A nanobody against the methyltransferase RlmB

Let's begin with the surface our binder covers. It is a patch of helix, strand and loop on RlmB, the bacterial 23S rRNA (guanosine(2251)-2'-O)-methyltransferase. The binder is a nanobody of 116 residues, with the usual loops, CDR1, CDR2 and CDR3.

Here is the target: MDVIYGVRPVVEALRGRRKVHEILDATGNREVERLAKERGVALRRVPRSRVARLVGGGAHQGVAARVGPYPYAALEEVLAERDAMVVVLDGVTDPRNLGAILRVADGAGASGVVIPKDRAAGVTPAAVKASAGASEHVPVARVTNLRRAVDRMKEAGLWVYAAEPGGETYAEVDLSGPVAVVLGSEGRGVRRLVREGCDGALSIPMLGAVSSLNVSVAAAVLLYESRRQRGWQTT

And here is the starting nanobody: QLQLVESGGGLVQAGGSMRLSCAASGTLTIKMFGWHRQAPGKQRELVAKIKDKTHGYDDSVKGRFTISRDNTKNTVYLQMNSLKVEDTAVYYCAADVDKDRDWDYWGQGTQVTVSS

The predicted pose of the binder on its target:
């Protein structure tokens, strides 16, 4: 049994796919109370100290929930959408970056996020909080081998691009069809074996003295460009 | 309303080169071309794909095959270098007109035979 915390994470868990067993609420939050009632989820009004004991140091805002394990998606589920927009993370280990990327993916209408099982952030309570609960709606697939996952994406009809310096300027590449974007760590970028599997590379022009963006900022630029090219209407 | 005609196949010795062409006729705008191949007893497989300036290759042909297109002639090419016996197959040109992952139109195929 896992614990998530914060008002938005709990609200989105109540709206999402994850089993919510009970809510501890120190604030009397009307939205949380309403959704708990609608979903038939037990809610306990408790002192703030009770929430703090359960959470153990996160920024809980006086609200926490006991939940089932995070329901990771199958890779095939992520790839199934006709106009799939997929984010692949290679070496993202900070749950704050994962959470921010999930928030971006939700906002841009991405089909899902693919992460490796090892040497990577998982969808922990910290990532859920950083995502403002977007993790409860965006499919996240965990894979054992990123290069093999890239190969499967290509077989499924996606064009796979690595984000790296020296790639083609992102705004000049057709990102309107089924596509995956691979983002690497700020220090190492996308690993060679994974990069070799990609169809091409994209770059975000850097005009100042600093040569790179935070990975979640890069995700926002690339995913929202793909969305712009596709249009803002969902069908 | 779109016809695809391959040319350029034939017999070649291992280590040799060959260039396939596929001319498209019709009124439809082609978003993406692909070359597929089918060896005897095997499933058809994507070998190379191209949209706009971006191209992709199956691992088995990377570094040896080059796909290109000439939009003024509505033609796609496959330059095959360093050919191996395992490249022996019928090669098919395919086109996608609406980015739905389906190859909407197919050519009749051209035989490529690589002899040792």
């Amino acid at each position: 049994m896992d614990v998530i915390y914060g008002v938005r994470p709990v609200v989105e868990a109540l709206r999402g796919r994850r089993k919510v067993h009970e809510i501890l609420d120190a604030t009397g939050n009307r939205e949380v109370e309403r959704l708990a009632k609608e979903r038939g989820v037990a809610l306990r009004r408790v002192p703030r100290s009770r929430v703090a004991r359960l959470v153990g140091g996160g920024a809980h805002q006086g609200v926490a929930a006991r939940v089932g394990p995070y329901p990771y998606a199958a890779l095939e589920e992520v790839l199934a959408e006709r106009d799939a927009m997929v984010v692949v993370l290679d070496g993202v280990t900070d749950p704050r970056n994962l959470g921010a990327i999930l928030r971006v993916a939700d906002g841009a209408g991405a089909s899902g996020v693919v992460i490796p099982k090892d040497r990577a952030a998982g969808v922990t309570p910290a990532a859920v909080k950083a995502s403002a609960g977007a993790s409860e709606h965006v499919p996240v697939a965990r894979v054992t081998n990123l290069r093999r996952a890239v190969d499967r994406m290509k077989e499924a009809g996606l064009w796979v691009y690595a984000a790296e310096p020296g790639g083609e300027t992102y705004a000049e590449v057709d990102l309107s069809g089924p596509v995956a974007v691979v983002l690497g760590s700020e220090g190492r970028g996308v690993r060679r074996l994974v990069r070799e599997g990609c169809d091409g590379a994209l770059s975000i022009p850097m005009l100042g003295a600093v040569s790179s963006l935070n990975v979640s900022v890069a995700a926002a630029v690339l995913l929202y460009e793909s969305r712009r090219q596709r249009g803002w209407q969902t069908t | 309303q779109l016809q695809l005609v391959e040319s350029g196949g034939g017999l070649v010795q291992a280590g040799g080169s060959m260039r396939l062409s596929c001319a498209a006729s019709g009124t439809l705008t082609i978003k993406m071309f692909g070359w597929h191949r089918q060896a005897p007893g095997k499933q058809r497989e994507l070998v190379a794909k191209i949209k706009d300036k971006t191209h992709g290759y199956d691992d088995s042909v990377k570094g040896r095959f080059t796909i290109s297109r000439d939009n003024t002639k509505n033609t796609v090419y496959l330059q095959m270098n360093s050919l191996k016996v395992e490249d022996t197959a019928v090669y098919y040109c395919a086109a996608d007109v609406d980015k739905d992952r389906d190859w909407d139109y197919w050519g009749q195929g051209t035989q490529v035979t690589v002899s040792s």

Numbering runs straight along each chain, without any antibody scheme. Every structure here is predicted, and every verdict on binding is computed from those structures rather than measured. In each trial, a script makes changes to the best variant so far, which I'll call the working design.

Trial 1 is K51→H + R101→N, and it would seem that the pair leaves predicted affinity for the target lower. The binder gives up a lysine in CDR2 and an arginine in CDR3. Losing positive charge may matter, but neither the start nor the variant can be placed reliably on the target, so we have no contacts to argue from.

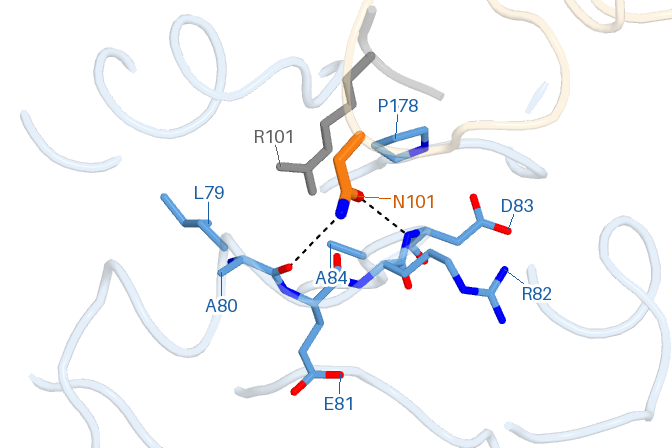
R101→N with target residues including L79, E81, R82 and P178, the old side chain in gray, the new one in orange and the target's residues in blue. Each close-up shows one of several predicted models, with close polar atoms joined by dashes; the text follows the consensus of the predictions, so the two can differ.

In trial 2, R101→S, swapped into the working design, impairs predicted binding. The position of the binder is again uncertain, but this time the cost belongs to a single change, from a long, charged side chain to a short, neutral one.

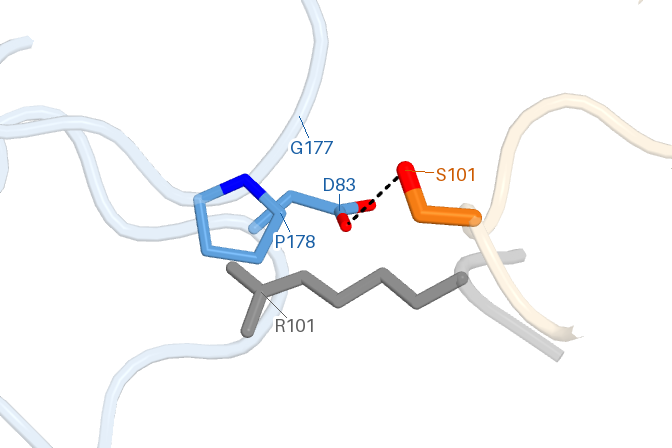
R101→S with target D83, G177 and P178, the old binder superimposed on the new pose.

With D100→P + R101→S in trial 3, the computed affinity falls. This adds a rigid proline in CDR3 beside the same serine. There are no dependable contacts to explain the result, and we stay with the starting sequence.

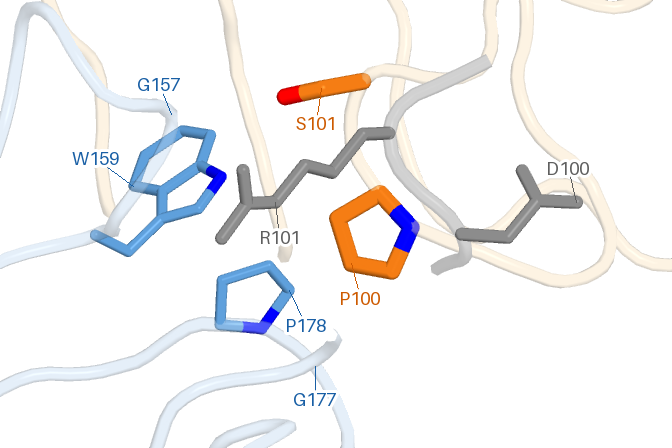
D100→P + R101→S with target G157, W159, G177 and P178, the old binder superimposed on the new pose.

Trial 4 brings H55→K, which appears to leave predicted affinity far higher. The binder now settles into a credible position. Yet the new lysine, in CDR2, only grazes the target's W159 and D199. Its positive charge may suit the acidic neighborhood of D199, but such light contact hardly explains so large a gain. We carry K55 forward.

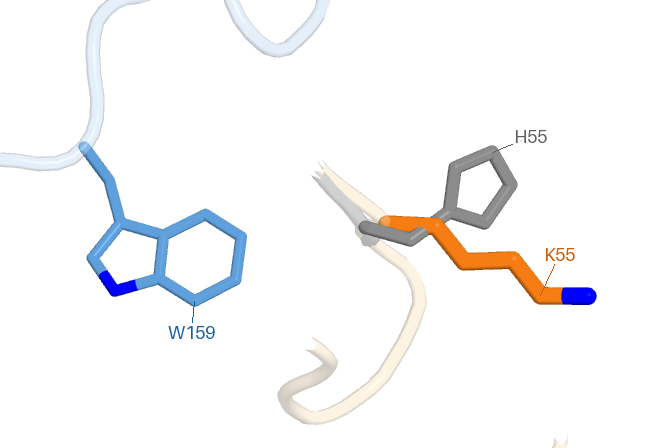
H55→K beside target W159.

In trial 5, putting K99→L + R101→Q into the working design severely impairs modelled binding. Consider what these CDR3 residues do beforehand. K99 forms a salt bridge with the target's D174 and a hydrogen bond to its S176. R101 hydrogen bonds to the target backbone at L79, E81, R82 and A156, and rests against G157 and P178. Leucine has no charge to offer, and glutamine is shorter than arginine, with fewer hydrogen bond donors. The variant has no settled placement, and either change could be responsible.

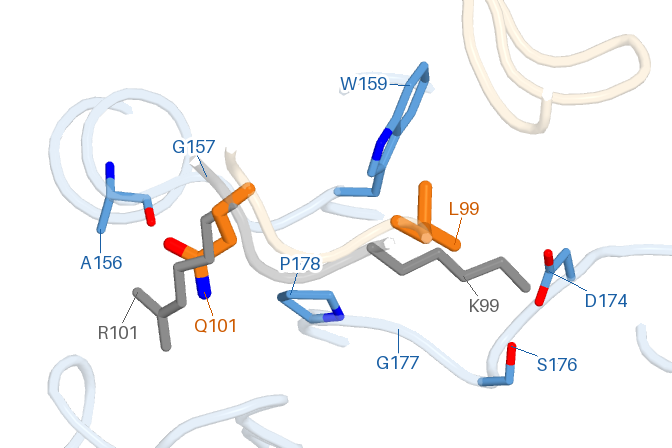
K99→L + R101→Q with target residues including A156, G157, D174, S176 and P178.

With D52→I + K53→R in trial 6, the expected affinity drops steeply. In the working design, D52 of CDR2 lightly brushes the target's E172, V173 and D174, while its neighbor K53 makes salt bridges to the target's E168 and E172. The variant cannot be positioned with confidence. Arginine keeps the charge, so perhaps its broader tip fits poorly, or perhaps greasy isoleucine is unwelcome beside those acids. We can't separate the two.

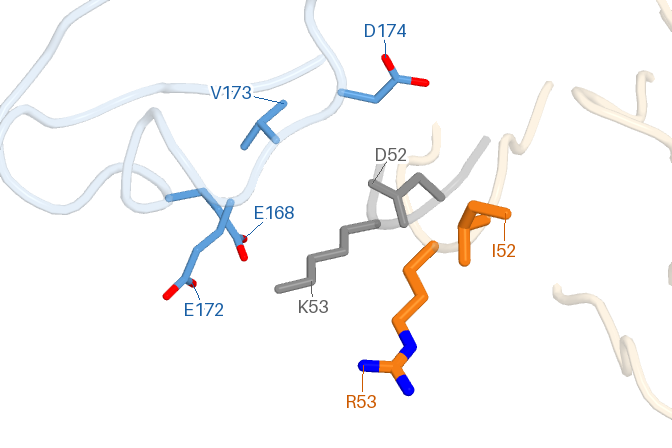
D52→I + K53→R with target E168, E172, V173 and D174, the variant overlaid on the earlier design's pose.

Trial 7 is K51→V alone, and it would seem to leave predicted affinity much lower. The binder's K51 does two jobs, lying against the target's W159 and hydrogen bonding to the backbone of D174. With valine, the complex is no longer well defined. I would infer that a short, branched side chain lacks the reach for this spot, and it has no polar tip either.

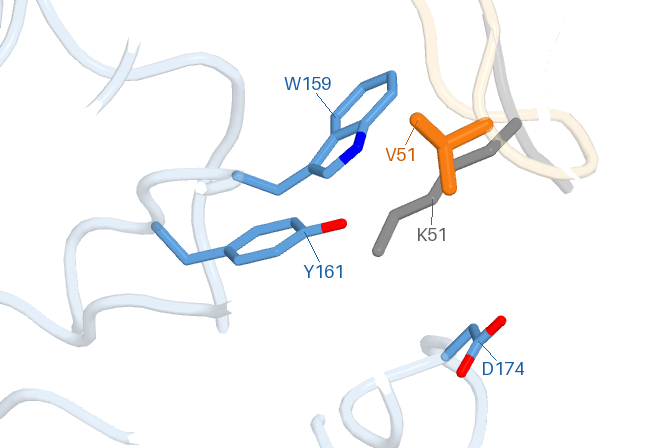
K51→V with target W159, Y161 and D174, the variant overlaid on the earlier design's pose.

Trial 8 returns to R101→S, which, swapped into the present working design, greatly weakens predicted binding. Now we can say what is at stake: the arginine's hydrogen bonds to the target backbone at L79, E81, R82 and A156, and its fit against G157 and P178. Serine is presumably too small to link those separate stretches of chain, and no convincing arrangement emerges.

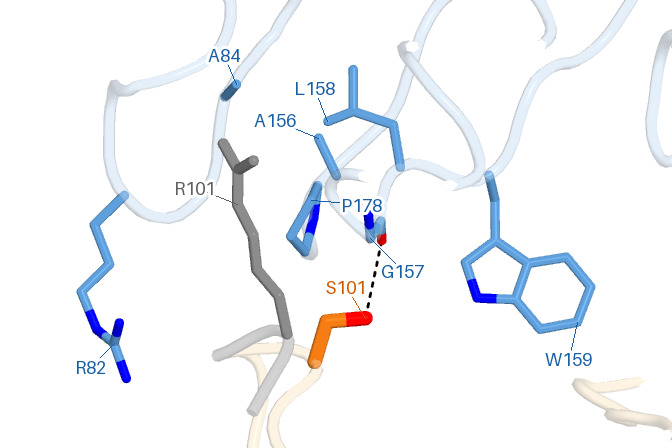
R101→S with target residues including R82, A156, G157 and P178.

With I50→L + R101→P in trial 9, the modelled affinity falls a long way. I50, in CDR2, only skims the target's W159, and leucine is a conservative replacement. Proline, though, can donate none of the hydrogen bonds that R101 makes. The variant's placement is unreliable, and given trial 8, I suspect the missing arginine, although leucine is not tested alone.

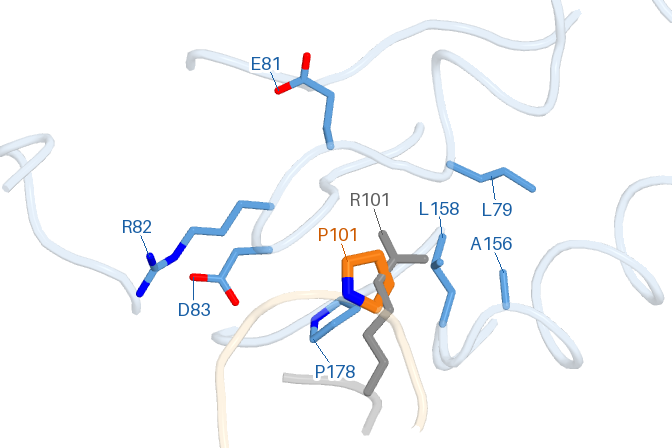
R101→P with target residues including L79, E81, R82, A156 and P178.

Trial 10 pairs D100→Y + R101→I, and these appear to leave computed affinity far lower. Beforehand, the binder's D100 leans on the target's R82 and forms a salt bridge with it. Tyrosine removes that negative charge, and isoleucine puts plain hydrocarbon where arginine donates to the target backbone. We get no trustworthy contacts afterward, and losing R101 could be enough to account for that.

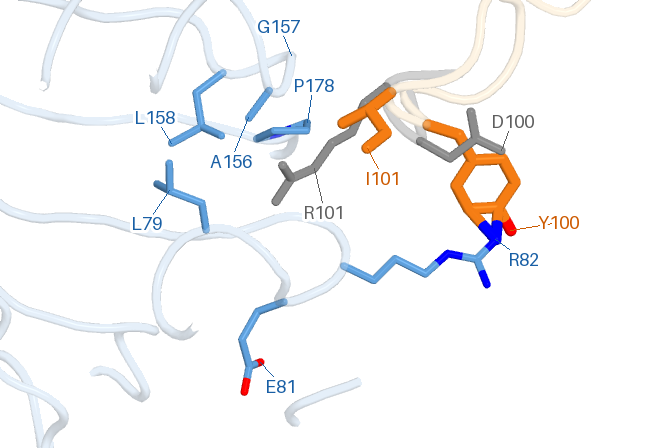
D100→Y + R101→I with target residues including L79, E81, R82, A156 and P178.

In trial 11, introducing K49→T + D52→N badly impairs predicted binding. K49, in CDR2, lies along the target's W159, hydrogen bonds to the backbone of L158 and pairs with the charge of D199. Threonine is short and neutral. Asparagine, meanwhile, keeps the shape of D52, which has only marginal contact with the target's E172 to D174. The binder loses its defined position, and the lysine seems the likelier cause, though the pair can't prove it.

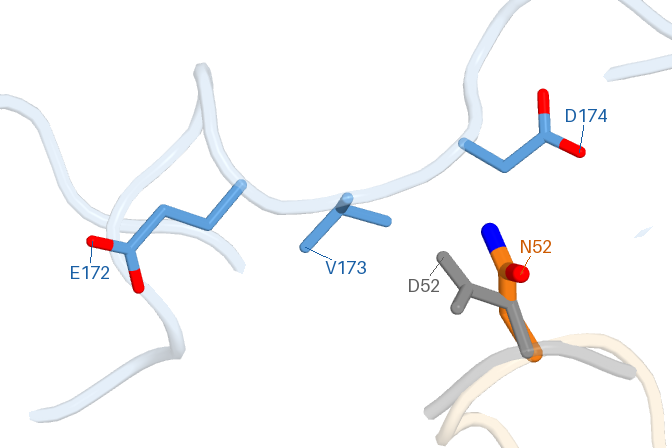
D52→N with target E172, V173 and D174, the variant overlaid on the earlier design's pose.

With I50→W + D100→G in trial 12, the predicted affinity rises. Tryptophan, for all its size, only grazes the target's W159, just as isoleucine does. Glycine gives up the salt bridge to the target's R82 and merely brushes P178. So the contacts don't explain the gain. A more flexible CDR3 is one possibility, but neither change can take the credit alone. Both enter the working design.

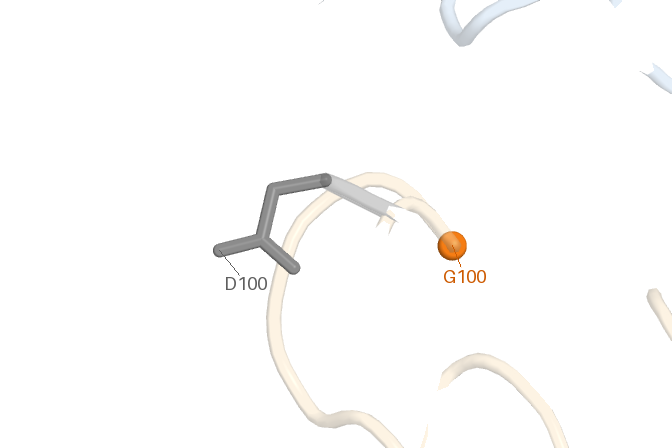
D100→G, with the old binder superimposed on the new pose and no target residue near enough to draw.

Trial 13 is M32→A + K99→G, and it would seem to leave modelled affinity higher. M32, in CDR1, presses against the target's W159, which alanine scarcely reaches. K99 by now has no salt bridge, only glancing contact with the target's D83, S176, G177 and P178, and glycine keeps most of that. Elsewhere, the binder's R101 regains its hydrogen bond to the backbone of target R82, which is absent after trial 12. Trimming these side chains may let the arginine seat better. We keep both changes.

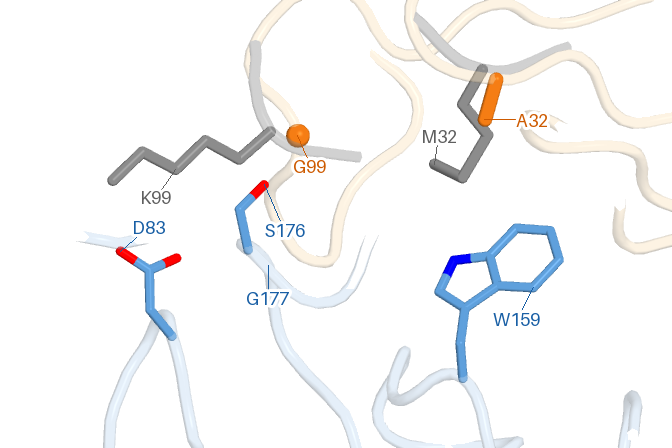
M32→A + K99→G with target D83, W159, S176 and G177.

In trial 14, G100→P, swapped into the working design, sharply reduces expected binding. The glycine hardly meets the target's R82 and P178, so there is little direct contact to lose, yet the variant has no clear placement. My inference concerns the backbone. Aspartate and glycine both permit a defined complex, while proline's ring may forbid the turn that presents the neighboring R101.

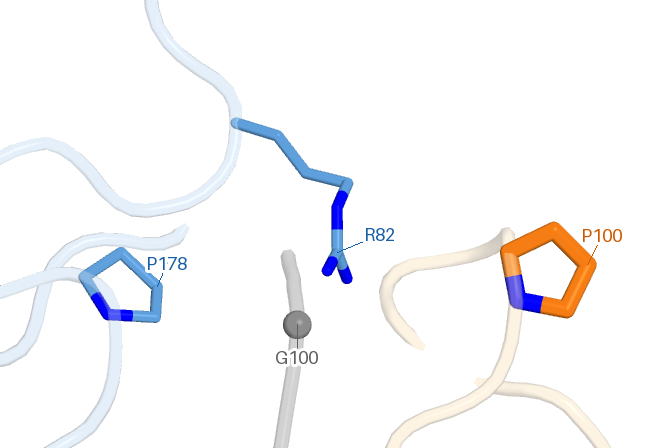
G100→P with target R82 and P178, the variant overlaid on the earlier design's pose.

With K51→T + D52→L in trial 15, the computed affinity plunges. At this point the binder's K51 rests on the target's W159, and it is D52 that hydrogen bonds to the backbone of target D174. After the changes, the binder's position is uncertain. Threonine is short and branched like the valine of trial 7, and leucine puts hydrocarbon beside an acidic loop, so either could plausibly do the damage.

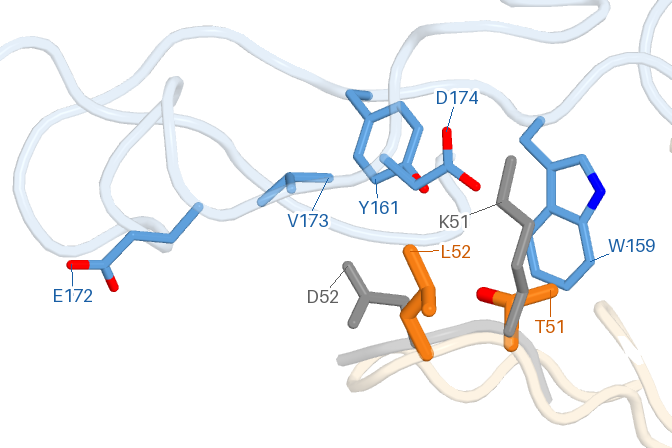
K51→T + D52→L with target W159, Y161, E172, V173 and D174, the variant overlaid on the earlier design's pose.

Trial 16 is K51→R, which appears to leave predicted affinity lower. Arginine still lies against the target's W159 and adds a hydrogen bond to the backbone of D174, while the binder's K31 gains a salt bridge to that same aspartate. Those extra contacts don't explain a loss. The penalty is milder than valine's, which suggests that length and charge help here, with lysine the better fit. K51 stays.

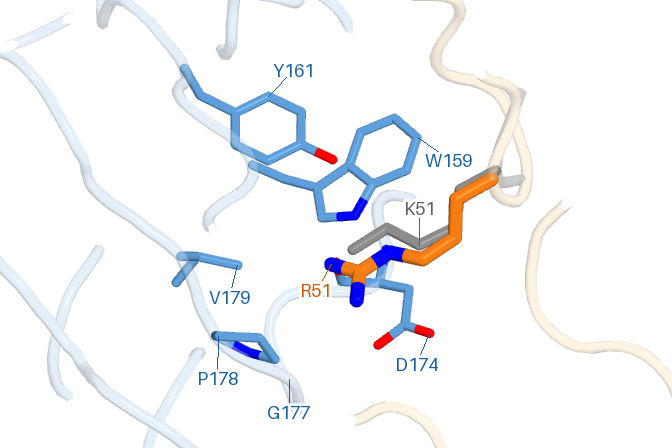
K51→R with target residues including W159, Y161, D174 and P178.

That leaves the design from trial 13 as the best overall. It carries M32→A + I50→W + H55→K + K99→G + D100→G and is predicted to bind far better than the start, although confidence in its modelled interface is only moderate.

Here is its sequence: QLQLVESGGGLVQAGGSMRLSCAASGTLTIKAFGWHRQAPGKQRELVAKWKDKTKGYDDSVKGRFTISRDNTKNTVYLQMNSLKVEDTAVYYCAADVDGGRDWDYWGQGTQVTVSS

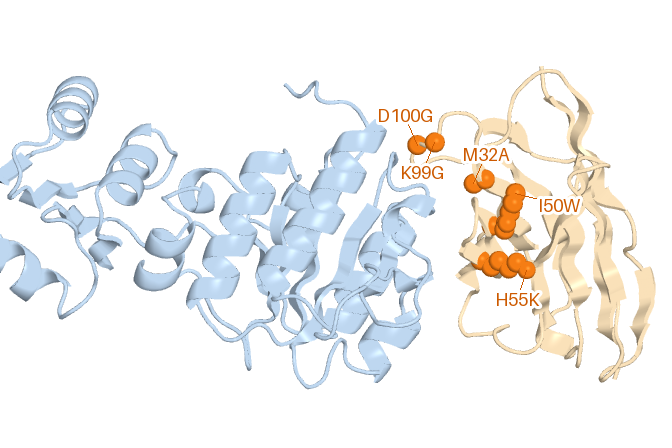
The whole final complex, with the target in pale blue, the binder in pale orange and the side chains that differ from the start as orange spheres.

So what does this target want from a binder? In CDR3, the predictions favor arginine at 101, long enough to hydrogen bond to the target backbone at L79, E81, R82 and A156. They also favor glycines at binder positions 99 and 100, alongside alanine at 32 and tryptophan at 50, though each of those is judged only as half of a pair.

In CDR2, they favor lysines, whose carbon chains can lie on the target's W159 and whose charges complement the surrounding acids. The binder's K49 and K51 cover that tryptophan, K49 pairs with target D199, and K53 pairs with target E168 and E172. Lysine is strongly preferred to histidine at 55, despite its light contact. Small polar binder residues fill in, with D52 bonding to the backbone of target D174 and T54 to target Y161. In the framework, D59 forms a salt bridge with target R147, and K62 bonds to the backbone of target E196. No trial tests T54, D59 or K62.

What the predictions disfavor is replacing the binder's R101, putting proline at 100, or exchanging K51, especially for something short and branched. Paired changes that disturb K49, D52 or K53 fare poorly too. And be wary of swapping lysine for arginine here, because matching the charge, and even adding contacts, need not preserve predicted binding.